User: The target is bacterial ATP synthase subunit delta: MSTLRASNRYAKALLDLARERQALDVIKSNCDSLLSVLKESRDFRVFLKSPVIKPEQKLKTLENVFAAQLDPLMNLFLSLLVKHGREAHLEDVLEKYTSLYLAEKKVVRARVASASILNPEQVNQLLDLLKSPETSDVQLEQVVDENLIGGFVLRVEDRQIDASVSSALSKLEREFDKNLYIADF

The starting nanobody, numbered sequentially along its chain, is: QVQLVETGGGLVQPGGSLRLSCTASGYLLILFTMNWVRQAPGKGLEWLSGISGLFGNIYYVDSVKGRFTISRDNAKNTLYLQMNSLQPDDTAVYFCARAEDPPNIDDPKTYWGQGTQVTVSS

The two are predicted to dock like this:
């Protein structure tokens, strides 16, 4: 079984438990906090990936650091990951939970990279294109990448883009007179 | 928001001792490398000591080894520097700093406290 498939199963289980306990939002907030720590703390990343720290010590450390900071469900989940030897993949699990959470809330998350900052009309066109009757909100991250020759690259995360959206994006690509690249996640 | 507040500075006679405190807010101190740095009058910044996050590895510049002791109280989210056998050339403004690559504190991601004055004078 691939590590990606295992990470997806753990994220789905966490989402199902969080939904059952009406804790989807608080668990999402906990995911955001943990992902921030993973990005910024070298020792935490090394700690999670260490093959020499015994599971009992990993559990004790996680409890000492996070017991008061995270929802009890999230702390239990961290403990289960350690007991199952999956703590090194915590980042993947949390990212997948975030994707599943946004799908549950009908939120589209996308990133656009362009050679220069997009004007408000271009931003609105992208936002309108990504909104649908099935979408309650759009979270669009803008990144300027001076290495792009021109146009923009649109990446839509953790959603199947249906044929009507793909067709509309192709139309918009021609309007920008540049290549549009869409990647499924 | 990350904030660092130093306290415990003051005037001390040569040979004396002081303990500096640095209280962190906006993050858990145990997860990050913390440092003490000083700036003597008219001089540049001098890194003195650091303690790494979860693993707690401790480092000192040679000039303070044996006299200065870095420590932390994770329950209070507070970093300490115990300074013994102080001499006039220890007179400086002392800062705590969050930086992951000591002694390289020039990283733009470094968070600084406001500093506390230590004066060693007879």
């Amino acid at each position: 079984m691939s590590t990606l498939r295992a990470s997806n199963r753990y994220a789905k289980a966490l989402l199902d438990l969080a939904r059952e306990r009406q804790a989807l939002d608080v668990i999402k907030s906990n995911c955001d906090s943990l992902l921030s720590v993973l990005k910024e703390s070298r020792d935490f990343r090394v700690f999670l990936k260490s093959p020499v720290i015994k599971p009992e010590q990993k559990l004790k450390t996680l409890e000492n650091v996070f017991a008061a900071q995270l929802d009890p469900l999230m702390n239990l989940f961290l403990s289960l990951l350690v007991k199952h030897g999956r703590e090194a993949h915590l980042e993947d699990v949390l990212e997948k939970y975030t994707s599943l959470y946004l799908a549950e809330k009908k939120v589209v998350r996308a990133r656009v990279a362009s050679a220069s900052i997009l004007n408000p009309e271009q931003v609105n066109q992208l936002l309108d294109l990504l909104k649908s009757p099935e979408t309650s909100d759009v979270q669009l991250e803008q990144v300027v990448d001076e290495n792009l020759i021109g146009g923009f690259v649109l990446r839509v995360e953790d959603r199947q883009i249906d044929a009507s959206v793909s067709s509309a994006l192709s139309k918009l690509e021609r309007e920008f007179d540049k290549n549009l690249y869409i990647a499924d996640f | 928001q990350v904030q660092l507040v130093e306290t415990g500075g003051g005037l001390v006679q040569p040979g004396g001792s002081l303990r500096l405190s640095c209280t962190a807010s906006g993050y858990l101190l145990i997860l990050f490398t913390m440092n003490w740095v000083r700036q003597a009058p008219g001089k540049g910044l001098e890194w003195l000591s650091g303690i790494s996050g979860l693993f707690g590895n401790i480092y000192y510049v040679d000039s303070v080894k044996g006299r200065f002791t870095i420590s932390r109280d994770n329950a209070k989210n507070t970093l300490y520097l115990q300074m013994n056998s102080l001499q006039p050339d220890d007179t400086a403004v002392y800062f705590c700093a969050r930086a992951e690559d000591p002694p390289n504190i020039d990283d733009p991601k470094t968070y600084w406290g406001q500093g506390t004055q230590v004066t060693v004078s007879s």

All structures and effects on binding here are computed, not measured. What does L31F do to the binder?

Reply: L31F is expected to hurt badly. In CDR1, L31 rests against the target's helical V37, V65 and F66 and makes a backbone hydrogen bond to target S41. The mutant has no reliable bound model; perhaps the ring is too bulky for this hydrophobic patch. The starting design remains the template.

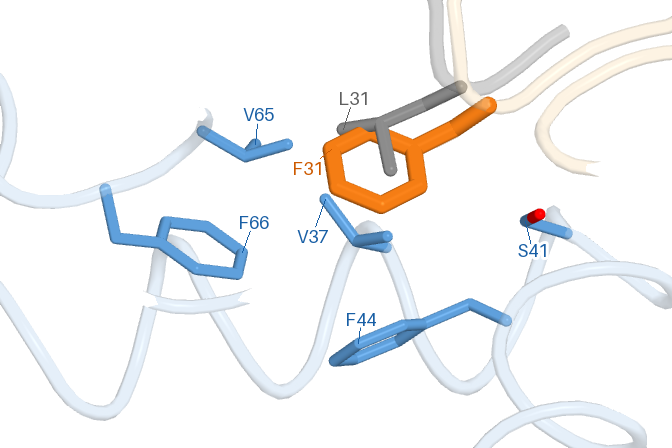
Binder L31F beside target V37, S41, F44, V65 and F66, with the old side chain gray, the new orange and target residues blue. In every panel, a dashed line is a polar contact in that particular model; some don't hold up in repeat predictions, and the text doesn't count them.

User: What about E100W, in CDR3?

Reply: It is predicted to be harmful. E100 makes a backbone hydrogen bond to target R42, and its acid may suit that positive neighbor. With tryptophan the binder's placement is uncertain, so E100 stays.

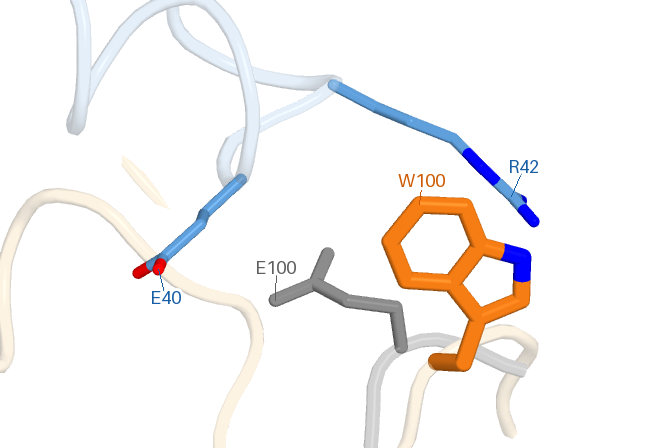
E100W near target E40 and R42.

User: And D101R next door?

Reply: This substitution is expected to hurt and is dropped. D101 only grazes target R42. Two arginines might repel, but the mutant's model is too uncertain to show it.

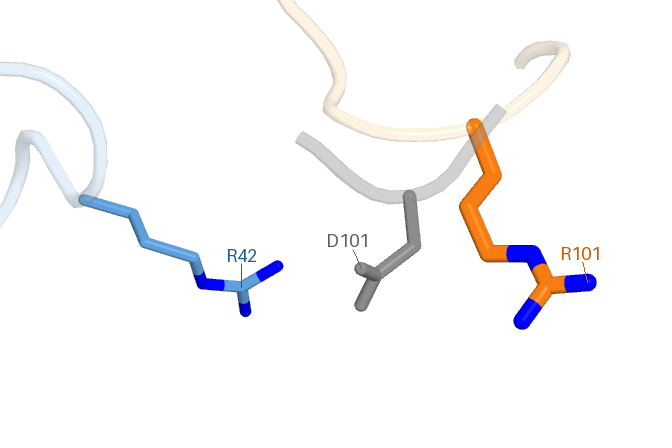
D101R beside target R42.

User: How do L28I, F55I, N57D and E100Q fare together?

Reply: They are predicted to be harmless but no improvement, so the template stands. I28 keeps the contact with target Q69. In CDR2, F55 lies against target D43, V46, F47 and I53, whereas the smaller I55 holds only I53. Binder position 57 makes no lasting contact either way, and Q100 keeps the backbone bond to target R42 while leaning against it.

Binder T33 and N74 gain hydrogen bonds to target D43 and N64, respectively. Meanwhile binder L54 loses D43, and R98 loses its salt bridge to target E40. Gains and losses may cancel.

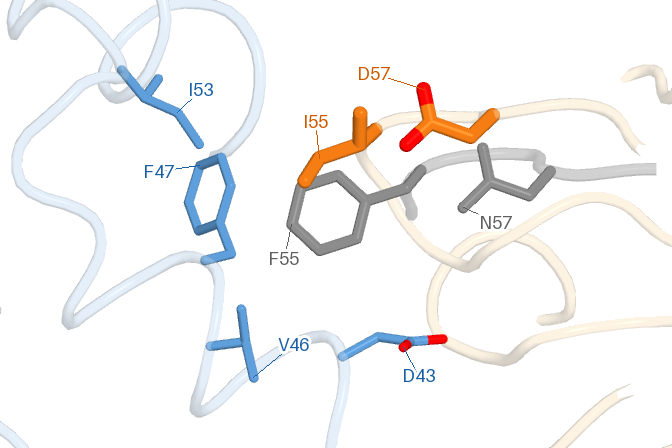
F55I and N57D with target D43, V46, F47 and I53.

User: What happens with E100R?

Reply: The prediction is that it hurts greatly, so it is not kept. No dependable placement emerges. The residue bonded to target R42 turns from negative to positive, making repulsion a plausible cause.

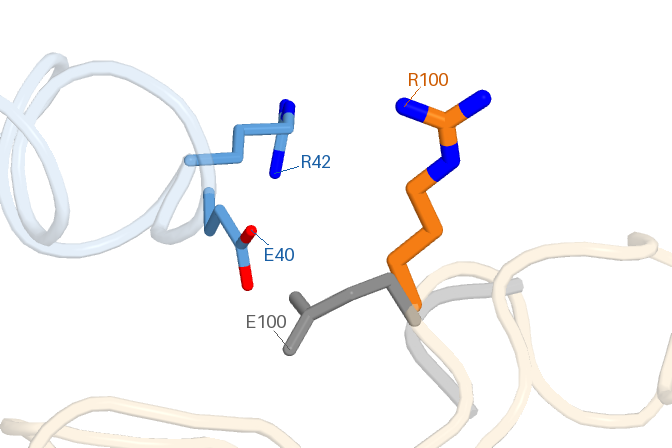
E100R near target E40 and R42.

User: Suppose I30L, F32M, G56E and D101G are combined?

Reply: That mutant is predicted to be very harmful and is set aside. Binder I30 sits on target V65 and F32 on target E40 and S41, while G56 and D101 brush target D43 and R42. The new contacts are uncertain. Losing the ring or adding an acid near D43 could matter, but neither is isolated.

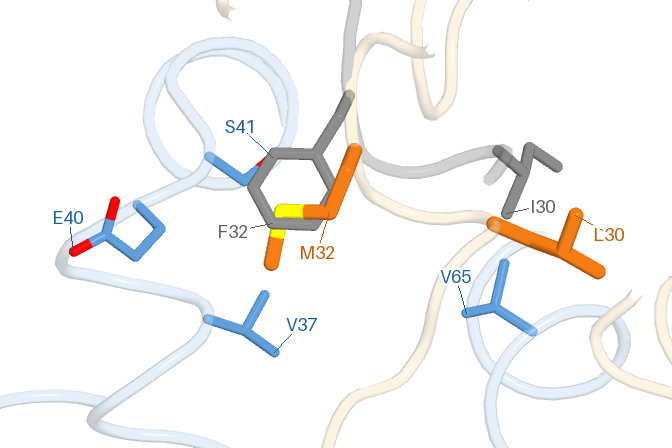
F32M and I30L with target V37, E40, S41 and V65.

User: And I30L, L31I, F32L and R98G?

Reply: These are expected to hurt severely, leaving the template unchanged. They reshape three CDR1 side chains facing target V37, E40, S41, V65 and F66, and remove the arginine that pairs with E40. Without a trustworthy bound model, the blame cannot be divided.

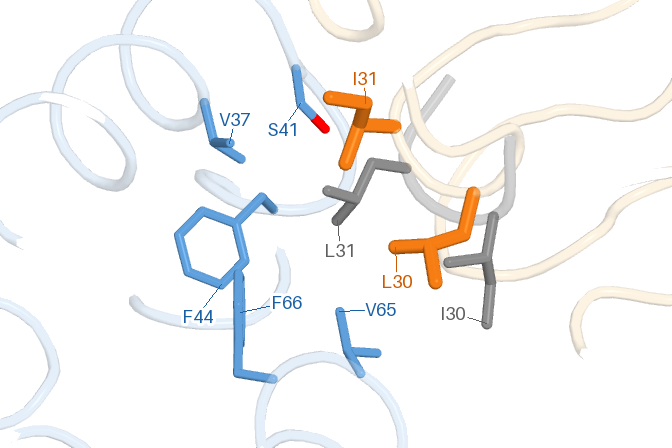
L31I and I30L, overlaid on the template's pose, with target V37, S41, F44, V65 and F66.

User: What does I30Q do?

Reply: I30Q is expected to help, and this mutant becomes the template. I30 presses on target V65, whereas Q30 only skims it, and binder E100 gains a hydrogen bond to the backbone of target R42. A flexible polar side chain may suit this spot better than a hydrophobic one, though the contacts do not fully explain the gain.

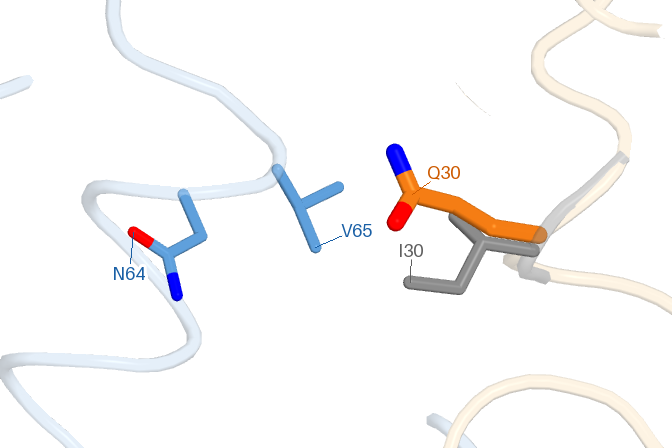
I30Q beside target N64 and V65.

User: What about Q30F at the same position?

Reply: Phenylalanine is predicted to be very harmful, so Q30 stays. Its light touch on target V65 gives way to an uncertain arrangement, possibly because a rigid ring does not fit.

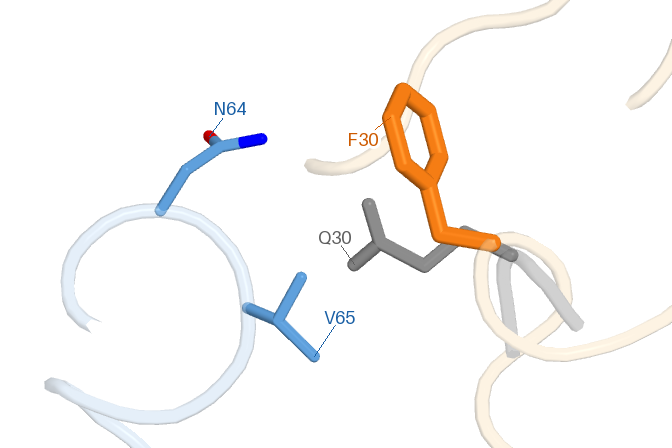
Q30F beside target N64 and V65.

User: How about L28F, L31Y, S52Y and F55K?

Reply: Together they are expected to hurt greatly and are discarded. Rings replace L28 by target Q69, L31 at the hydrophobic patch, and S52, which hydrogen-bonds to target D43. K55 puts a charge where F55 meets target V46, F47 and I53. Crowding or a buried charge could be responsible, but the mutant cannot be placed reliably.

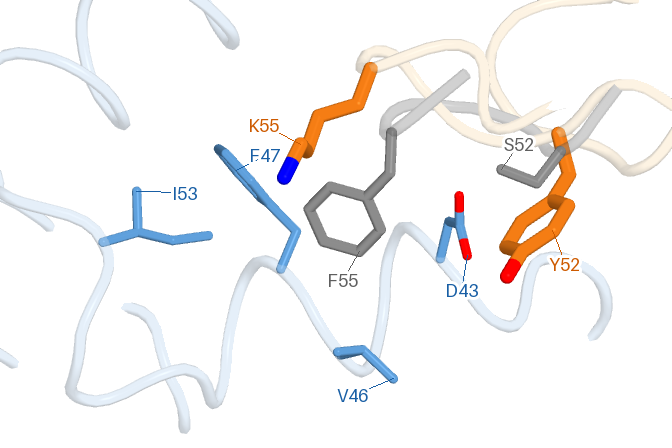
F55K and S52Y, overlaid on the template's pose, with target D43, V46, F47 and I53.

User: And L28I, F55D, D101R and N104D?

Reply: This set is predicted to be harmful and is not adopted. I28 adds target V65 to its Q69 contact, but D55 loses all of F55's steady contacts. R101 gives up the salt bridge that D101 makes with target R42 in this template, and position 104 stays unengaged. Binder T33 gains bonds to target D43 as S52 and L54 lose theirs, and L31 reaches target F44. An acid probably suits the mostly hydrophobic surface facing position 55 poorly, though its share is unknown.

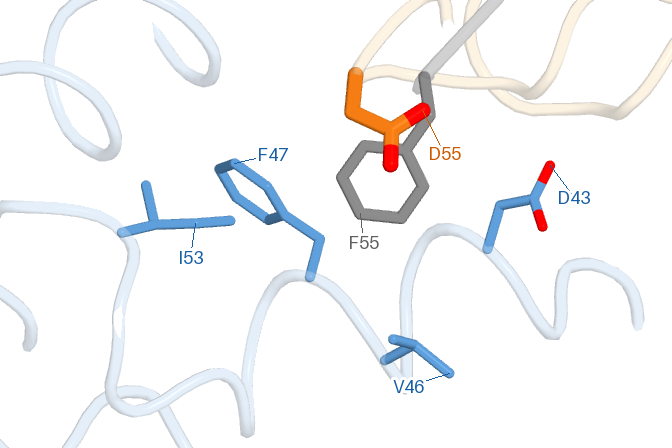
F55D with target D43, V46, F47 and I53.

User: What does D101R do alone on this template?

Reply: It is expected to hurt badly, so the template holds. The salt bridge to target R42 disappears, and R101 finds no stable partner. Binder E100 also loses its hydrogen bonds to R42, and S52 its bond to target D43, suggesting that D101 supports a wider polar network here.

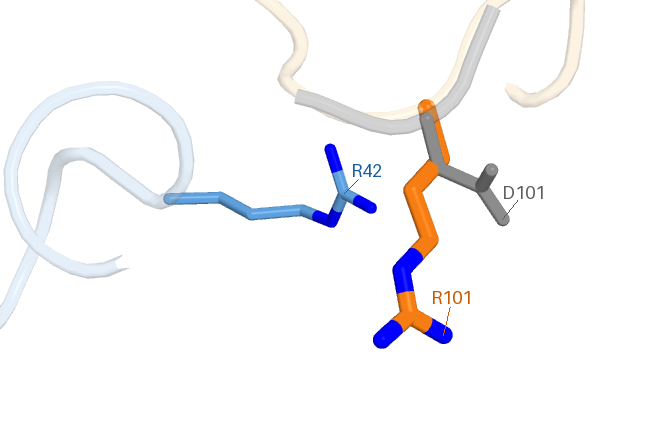
D101R with target R42.

User: What of L31H, F32S, G53R and E100D?

Reply: They are predicted to be highly harmful, and none is kept. Polar residues replace L31 and F32, which both cover target V37. Arginine adds bulk where G53 makes a backbone bond to target D43, and the acid bonded to target R42 shortens. Any could contribute, as the mutant's contacts are unresolved.

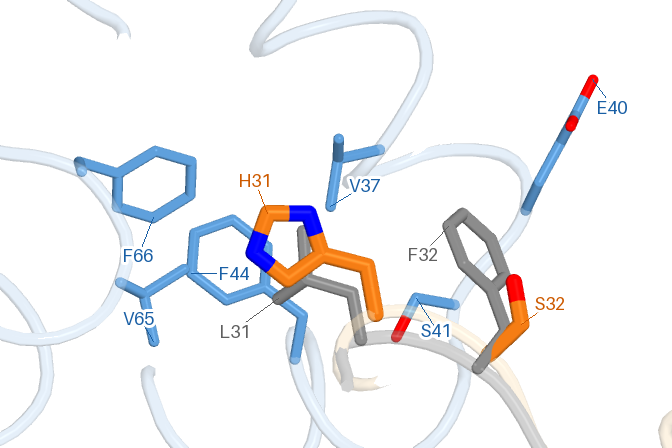
L31H and F32S, overlaid on the template's pose, with target V37, E40, S41, F44, V65 and F66.

User: How do L28F, L31G, S52Y and F55Y fare?

Reply: This mutant is expected to hurt severely and is dropped. Glycine removes the side chain lying on target V37, V65 and F66, while larger residues arrive by target Q69, D43 and F47. No convincing complex is modelled, so lost packing and crowding remain guesses.

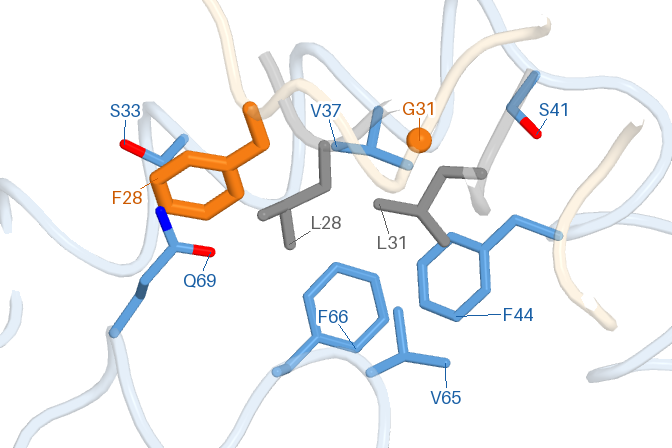
L28F and L31G with target S33, V37, S41, F44, V65, F66 and Q69.

User: And L28I, F55I, E100Q and D101R?

Reply: The combination is predicted to be very helpful and becomes the template. I28 reaches target V65 as well as Q69. I55 gives up target D43 and V46, keeps F47 and I53, and adds Q57. Binder L54 gains target T61, and T33 hydrogen-bonds to D43 as the bonds from S52 and L54 vanish. CDR3 largely lets go: Q100 hardly meets target R42, and the salt bridges from positions 98 and 101 are lost.

Since D101R alone is expected to hurt, it may be tolerated here because the interface shifts toward CDR1 and CDR2. The other three substitutions also appear in the neutral mutant with N57D, before I30Q, so context seems to matter and none earns sole credit.

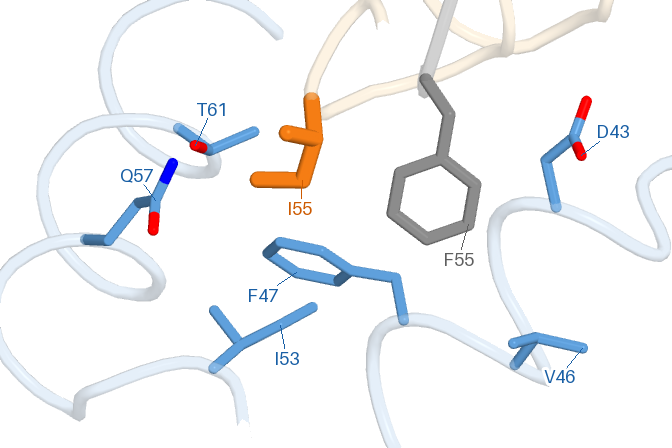
F55I with target D43, V46, F47, I53, Q57 and T61.

User: Which design is best overall?

Reply: The one carrying L28I, I30Q, F55I, E100Q and D101R has a confidently modelled interface and is predicted to be far better than the start: QVQLVETGGGLVQPGGSLRLSCTASGYILQLFTMNWVRQAPGKGLEWLSGISGLIGNIYYVDSVKGRFTISRDNAKNTLYLQMNSLQPDDTAVYFCARAQRPPNIDDPKTYWGQGTQVTVSS

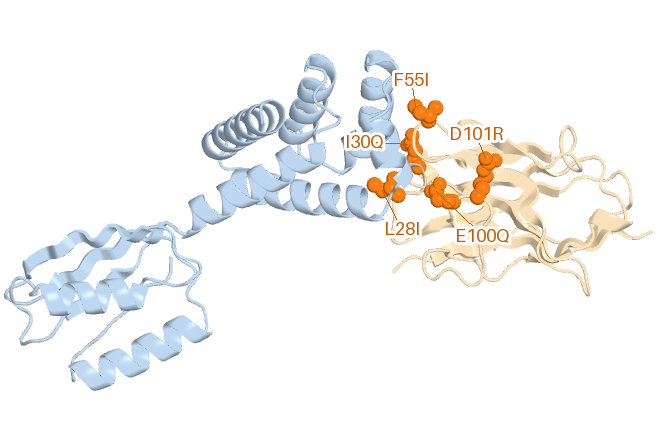
The whole final complex, with the target pale blue, the binder pale orange and side chains that differ from the start as orange spheres.

User: What does this target want from a binder?

Reply: The predictions favor medium-sized aliphatic side chains on two patches. Binder I28 and L31 cover target V37, V65 and Q69, while L54 and I55 cover target F44, F47, I53, Q57 and T61. Binder F32 lies on target E40 and S41, and the small T33 and G53 hydrogen-bond to target D43. At binder position 30, glutamine is favored over isoleucine or phenylalanine.

They disfavor phenylalanine at binder position 31 and, judging only from combined substitutions, other replacements of L31 or F32, bulk at 52 or 53, and charge at 55. Near target R42, they argue against tryptophan or arginine at binder position 100, and against arginine at 101 as a lone substitution.